User: The target is a bacterial MaoC family dehydratase.
Target sequence: MEIDQDRINAFADATLDHQYIHVDVERAATTPFGATIAHGFLTLSLMVHLTEGLTPEIPGAVMGINYGFDKIRFLNPVAVGSRIRLTGTVSNIELKAENRYLATYDCTVEIEGEERPALIARWLAMVVTA
Starting nanobody, numbered sequentially along the chain: QVKLQQSGGGLVQPGGSLRLSCAASESDFSRYNVGWYRQAPGNQRELVATITKNGIIYYADSVKGRFTISRDNAKNTVYLQMNNLEPGDTAVYYCNLRRVTGYDDYEEYWGQGTQVTVSS

Model: Every structure and outcome here comes from a structure prediction model, and none has been tested experimentally.

User: The binder's Tyr106, in CDR3, rests against the target's Pro32. What happens with Tyr106 to Phe?

Model: The change is predicted to be tolerated, with no gain, so the starting design remains the incumbent. Phe106 keeps the Pro32 contact, and the binder's Leu47 now meets the target's Ala29. The ring probably does the work against proline, leaving the hydroxyl dispensable.

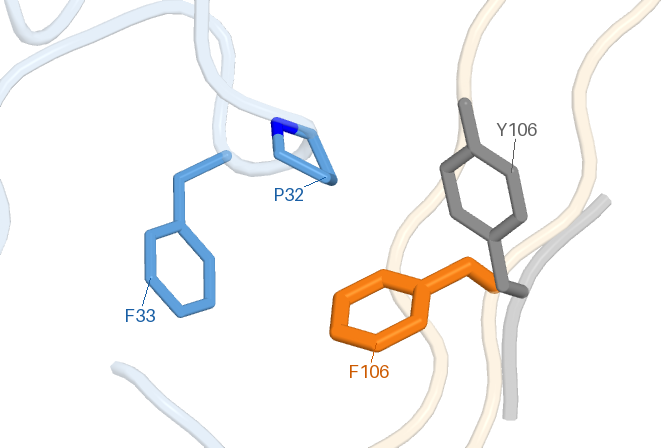
Tyr106 to Phe beside the target's Pro32 and Phe33, with the old side chain gray, the new one orange and target residues blue. Here and below, any dashes link polar atoms that lie close in one sampled model; only those that persist from model to model count as bonds in the text.

User: Gly102, also in CDR3, hydrogen bonds through its backbone to the target's Asn76. What about Gly102 to Arg?

Model: This mutant is less likely to bind, by the model. The hydrogen bond disappears, and Arg102 lies against the target's Arg116, bringing two positive charges together. The binder's Asp104 loses its salt bridge to Arg116, and its Tyr58 leaves the target's Ala29. Repulsion may contribute, but so may simply adding bulk where glycine had no side chain.

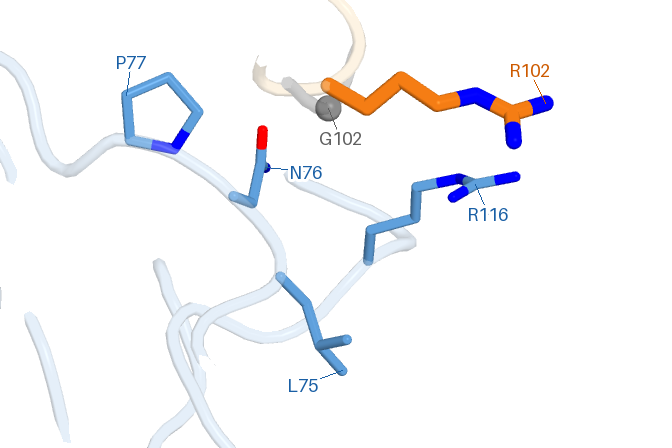
Gly102 to Arg, with the target's Leu75, Asn76, Pro77 and Arg116.

User: Next along the binder, Tyr103 lies across the target's Phe74, Leu75, Asn76 and Pro77. How does Tyr103 to Arg fare?

Model: It is predicted to be damaging. The model cannot place this mutant with confidence, so its contacts are unknown. A flexible, charged chain is presumably a poor substitute for a broad ring on this largely nonpolar stretch.

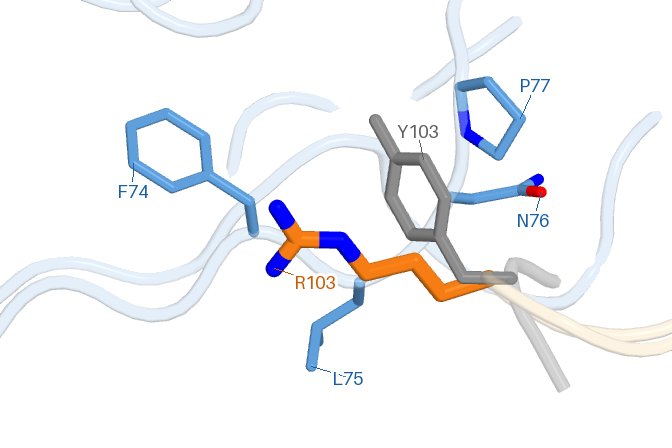
Tyr103 to Arg, with the target's Phe74, Leu75, Asn76 and Pro77.

User: Back at the glycine that bonds to the target's Asn76, what does Gly102 to Leu do?

Model: The modelled interface deteriorates. Leu102 presses against the target's Arg116, and both the backbone hydrogen bond and the binder's Asp104 salt bridge are lost, just as with arginine. Since leucine is uncharged, the shared problem is likely bulk, or the loss of a backbone shape that glycine allows.

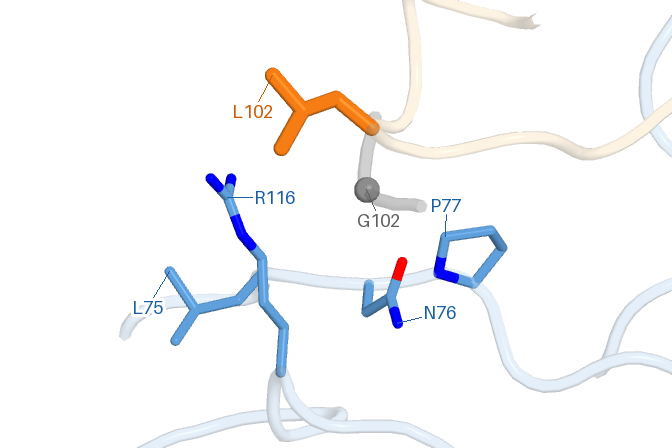
Gly102 to Leu, with the target's Leu75, Asn76, Pro77 and Arg116.

User: In CDR2, Asn54 hydrogen bonds to the target's Ser82 and Val80 backbone, and sits against Gly81. What about Asn54 to Asp?

Model: By the model, this mutant is far less likely to bind, and no reliable placement emerges. Aspartate has nearly the same shape, but it replaces the amide NH2, a hydrogen bond donor, with a charged oxygen that only accepts. The site probably needs that donor, and may also resist a partly buried negative charge.

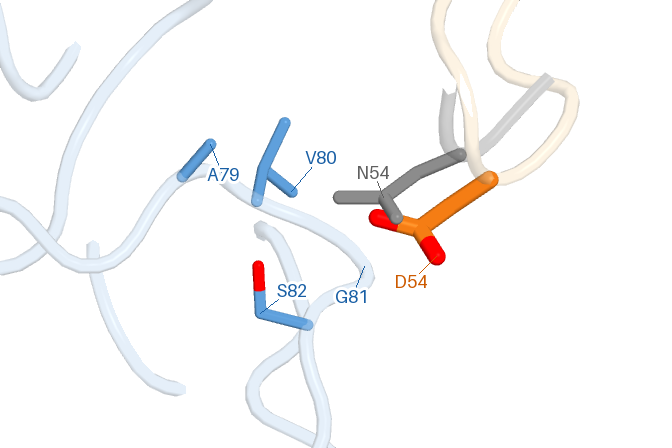
Asn54 to Asp, with the target's Ala79, Val80, Gly81 and Ser82.

User: Returning to the tyrosine that covers the target's Phe74 through Pro77, what comes of Tyr103 to His?

Model: The prediction is that it is damaging. His103 hydrogen bonds to the backbone of Phe74 and still touches Pro77, but gives up Leu75 and Asn76. The binder's Val100 also loses Pro77. Together with the arginine result, this suggests that broad coverage by a large ring is worth more here than a new polar contact.

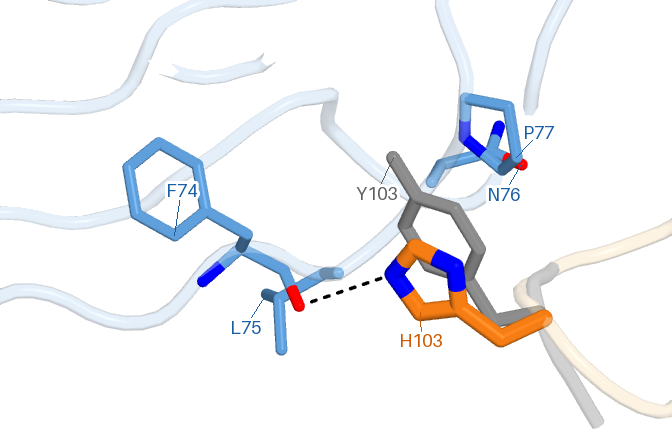
Tyr103 to His, with the target's Phe74, Leu75, Asn76 and Pro77.

User: The binder's Asn33, in CDR1, hydrogen bonds to the backbone of the target's Phe33. What happens with Asn33 to Ser?

Model: The modelled interface is about as good as before, and the incumbent stays. Ser33 loses the hydrogen bond and only grazes the target's Gly34, while the binder's Tyr58 slips off the target's Ala29. That bond appears dispensable, at least when a small polar residue takes over.

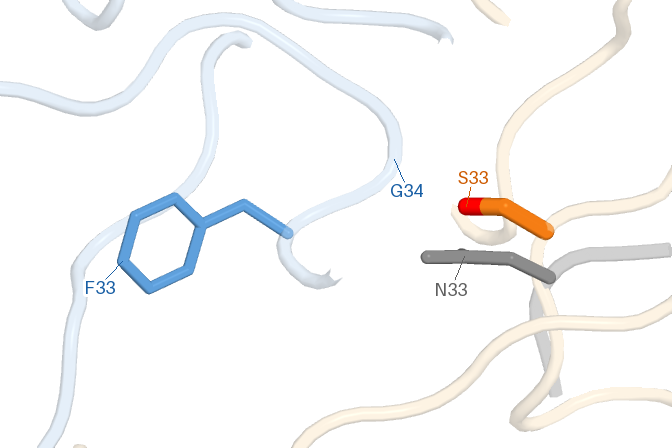
Asn33 to Ser, with the target's Phe33 and Gly34.

User: Thr50, in CDR2, only brushes the target's Ala29. How about Thr50 to Ile?

Model: By the model, the mutant is neither more nor less likely to bind, so it is not kept. Ile50 makes fuller contact with Ala29, on a target helix. The two nonpolar side chains suit each other, but alanine probably offers too little surface to matter.

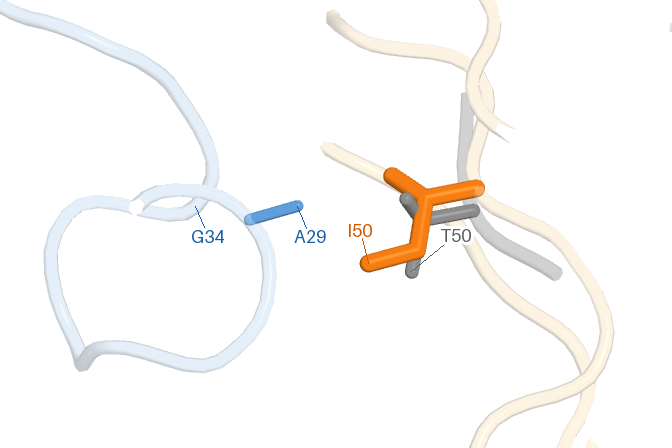
Thr50 to Ile, with the target's Ala29 and Gly34.

User: Ile56, in the same binder loop, leans on the target's Val80. What does Ile56 to Leu do?

Model: It is predicted to be tolerated, without displacing the incumbent. Leu56 keeps Val80, although the binder's Tyr58 and Val100 lose the target's Ala29 and Pro32, respectively. The exact branching of this nonpolar side chain seems unimportant.

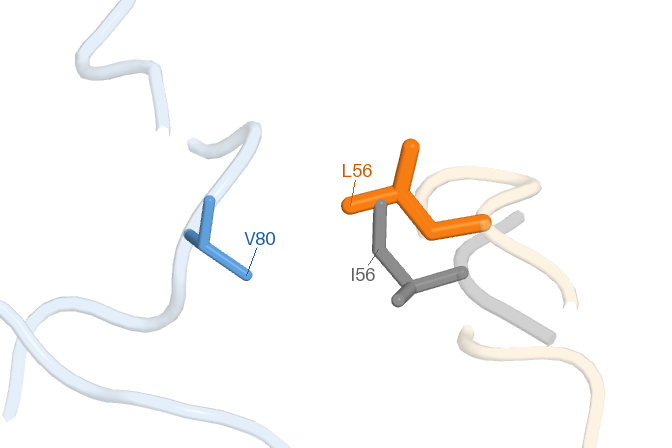
Ile56 to Leu, with the target's Val80.

User: At that same contact with the target's Val80, what about Ile56 to Trp?

Model: With tryptophan, the modelled interface deteriorates. Trp56 reaches the target's Val25 and Ala35 as well as Val80, and the binder's Leu47 gains the target's Ala29. However, the binder's Val100 loses the target's Pro77. The large ring may nudge the nanobody out of its preferred seating, so touching more residues need not help.

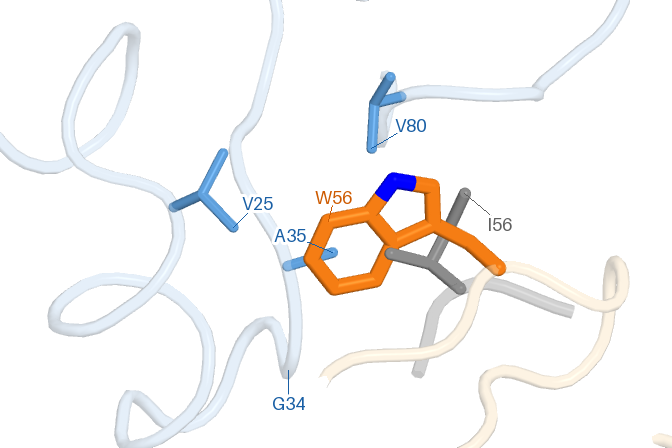
Ile56 to Trp, with the target's Val25, Gly34, Ala35 and Val80.

User: Tyr58, also in CDR2, lies against Glu26 and Ala29 on the target's helix. How does Tyr58 to Phe fare?

Model: The model finds it about as likely to bind as the incumbent, which stays. Phe58 holds on to Glu26 but not Ala29. Neither the hydroxyl nor the Ala29 contact seems to contribute much in this design.

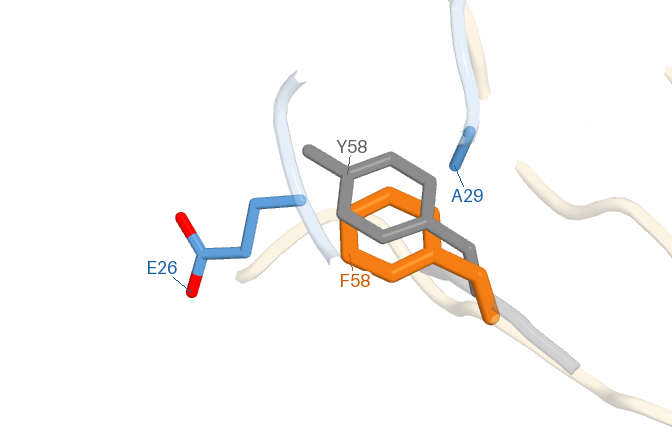
Tyr58 to Phe, with the target's Glu26 and Ala29.

User: And Ile56 to Val, where the isoleucine touches the target's Val80?

Model: The modelled interface holds steady, and the change is not adopted. Val56 still reaches Val80 despite being a carbon smaller. With leucine tolerated and tryptophan damaging in the predictions, a modest aliphatic side chain appears to be all this position needs.

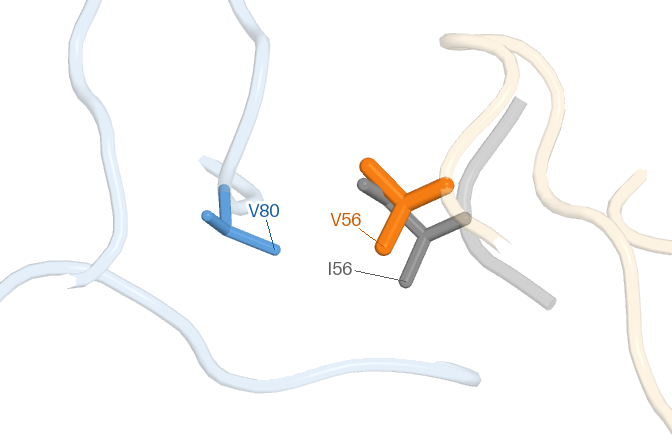
Ile56 to Val, with the target's Val80.

User: Arg98, in CDR3, hydrogen bonds to the backbone of the target's Thr31. What happens with Arg98 to Lys?

Model: This change is predicted to be advantageous, and the mutant becomes the incumbent. Lys98 trades the hydrogen bond for close contact with Thr30 and Thr31. The binder's Asn33 gains the target's Gly34, while its Tyr58 and Val100 lose the target's Ala29 and Pro77. Lysine keeps the positive charge with a slimmer tip, which may fit more easily where the target's helix turns into a loop.

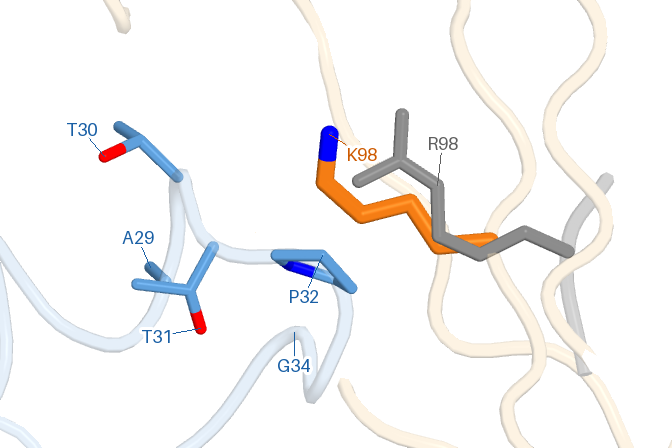
Arg98 to Lys, with the target's Ala29, Thr30, Thr31, Pro32 and Gly34.

User: The incumbent's Thr101, in CDR3, just skims the target's Asn76 and Arg116. What about Thr101 to His?

Model: The modelled interface improves, so the new incumbent carries both Lys98 and His101. The histidine makes only the same faint contact with Asn76 and Arg116, and the binder's Lys98 shifts from the target's Thr30 to Pro32. These contacts do not explain the gain, though an effect on the shape of CDR3 is possible.

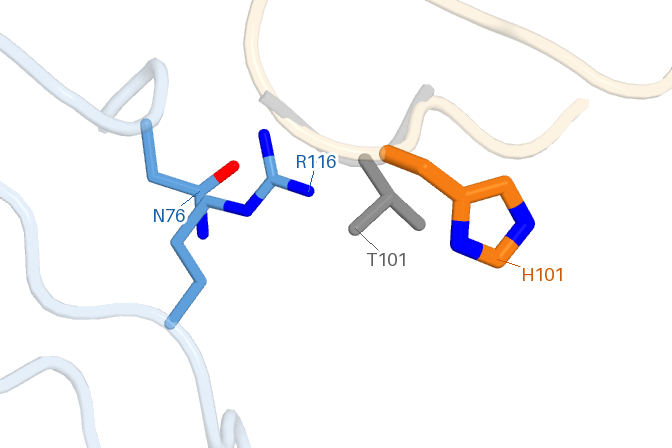
Thr101 to His, with the target's Asn76 and Arg116.

User: The incumbent's Asn33 hydrogen bonds to the backbone of the target's Phe33 and touches Gly34. What does Asn33 to Leu do?

Model: It is predicted to be severely damaging, and the incumbent stands. Leu33 touches Gly34 but cannot make the hydrogen bond. The binder's Val100 and Tyr103 lose the target's Pro32 and Phe33, respectively, while its Ile56 regains the target's Val80. Serine also lacked the bond and was tolerated, albeit in the starting design. The likelier cause is therefore a bulkier, nonpolar group crowding the target's polar backbone.

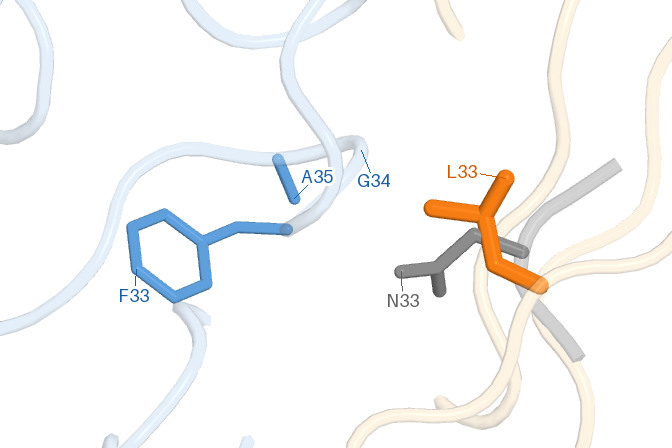
Asn33 to Leu, with the target's Phe33, Gly34 and Ala35.

User: Which design is best overall?

Model: The one combining Arg98 to Lys and Thr101 to His. By the model it is far more likely to bind than the starting design, and its interface is predicted with confidence.
Final sequence: QVKLQQSGGGLVQPGGSLRLSCAASESDFSRYNVGWYRQAPGNQRELVATITKNGIIYYADSVKGRFTISRDNAKNTVYLQMNNLEPGDTAVYYCNLKRVHGYDDYEEYWGQGTQVTVSS

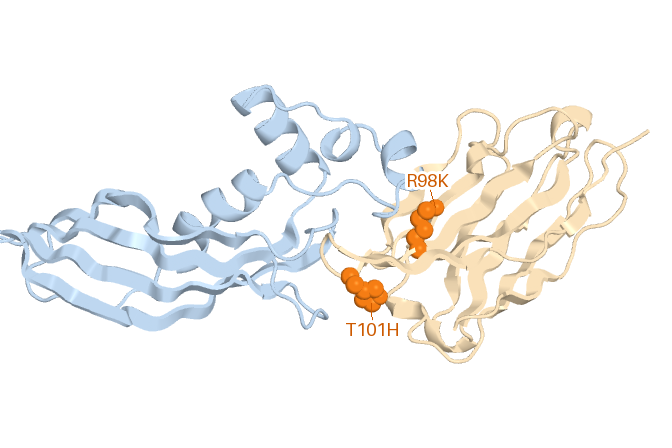
The final complex, with the target pale blue, the binder pale orange and the side chains that differ from the start as orange spheres.

User: What does this target want from a binder?

Model: The predictions favor a CDR3 that spans the target's loop at Thr31 to Phe33 and its stretch from Phe74 to Pro77. On the binder, that means a large aromatic ring at 103 and glycine at 102, whose backbone bonds to the target's Asn76. They favor lysine over arginine at 98 and, for unclear reasons, histidine over threonine at 101. Either tyrosine or phenylalanine serves at 106.

Outside CDR3, they favor the neutral amide of Asn54 against the target's Val80 to Ser82, and a small polar residue at 33. Position 56 accepts isoleucine, leucine or valine, and the changes tried at 50 and 58 make little difference. The binder's Val100 contacts the target's Pro32, Phe33 and Pro77, and its Lys53 and Asp104 form salt bridges with the target's Glu114 and Arg116, but none of these binder residues is tested by a change.

Above all, the predictions argue against aspartate at binder position 54 and leucine at 33. They also disfavor bulky side chains at 102, arginine or histidine at 103, and tryptophan at 56.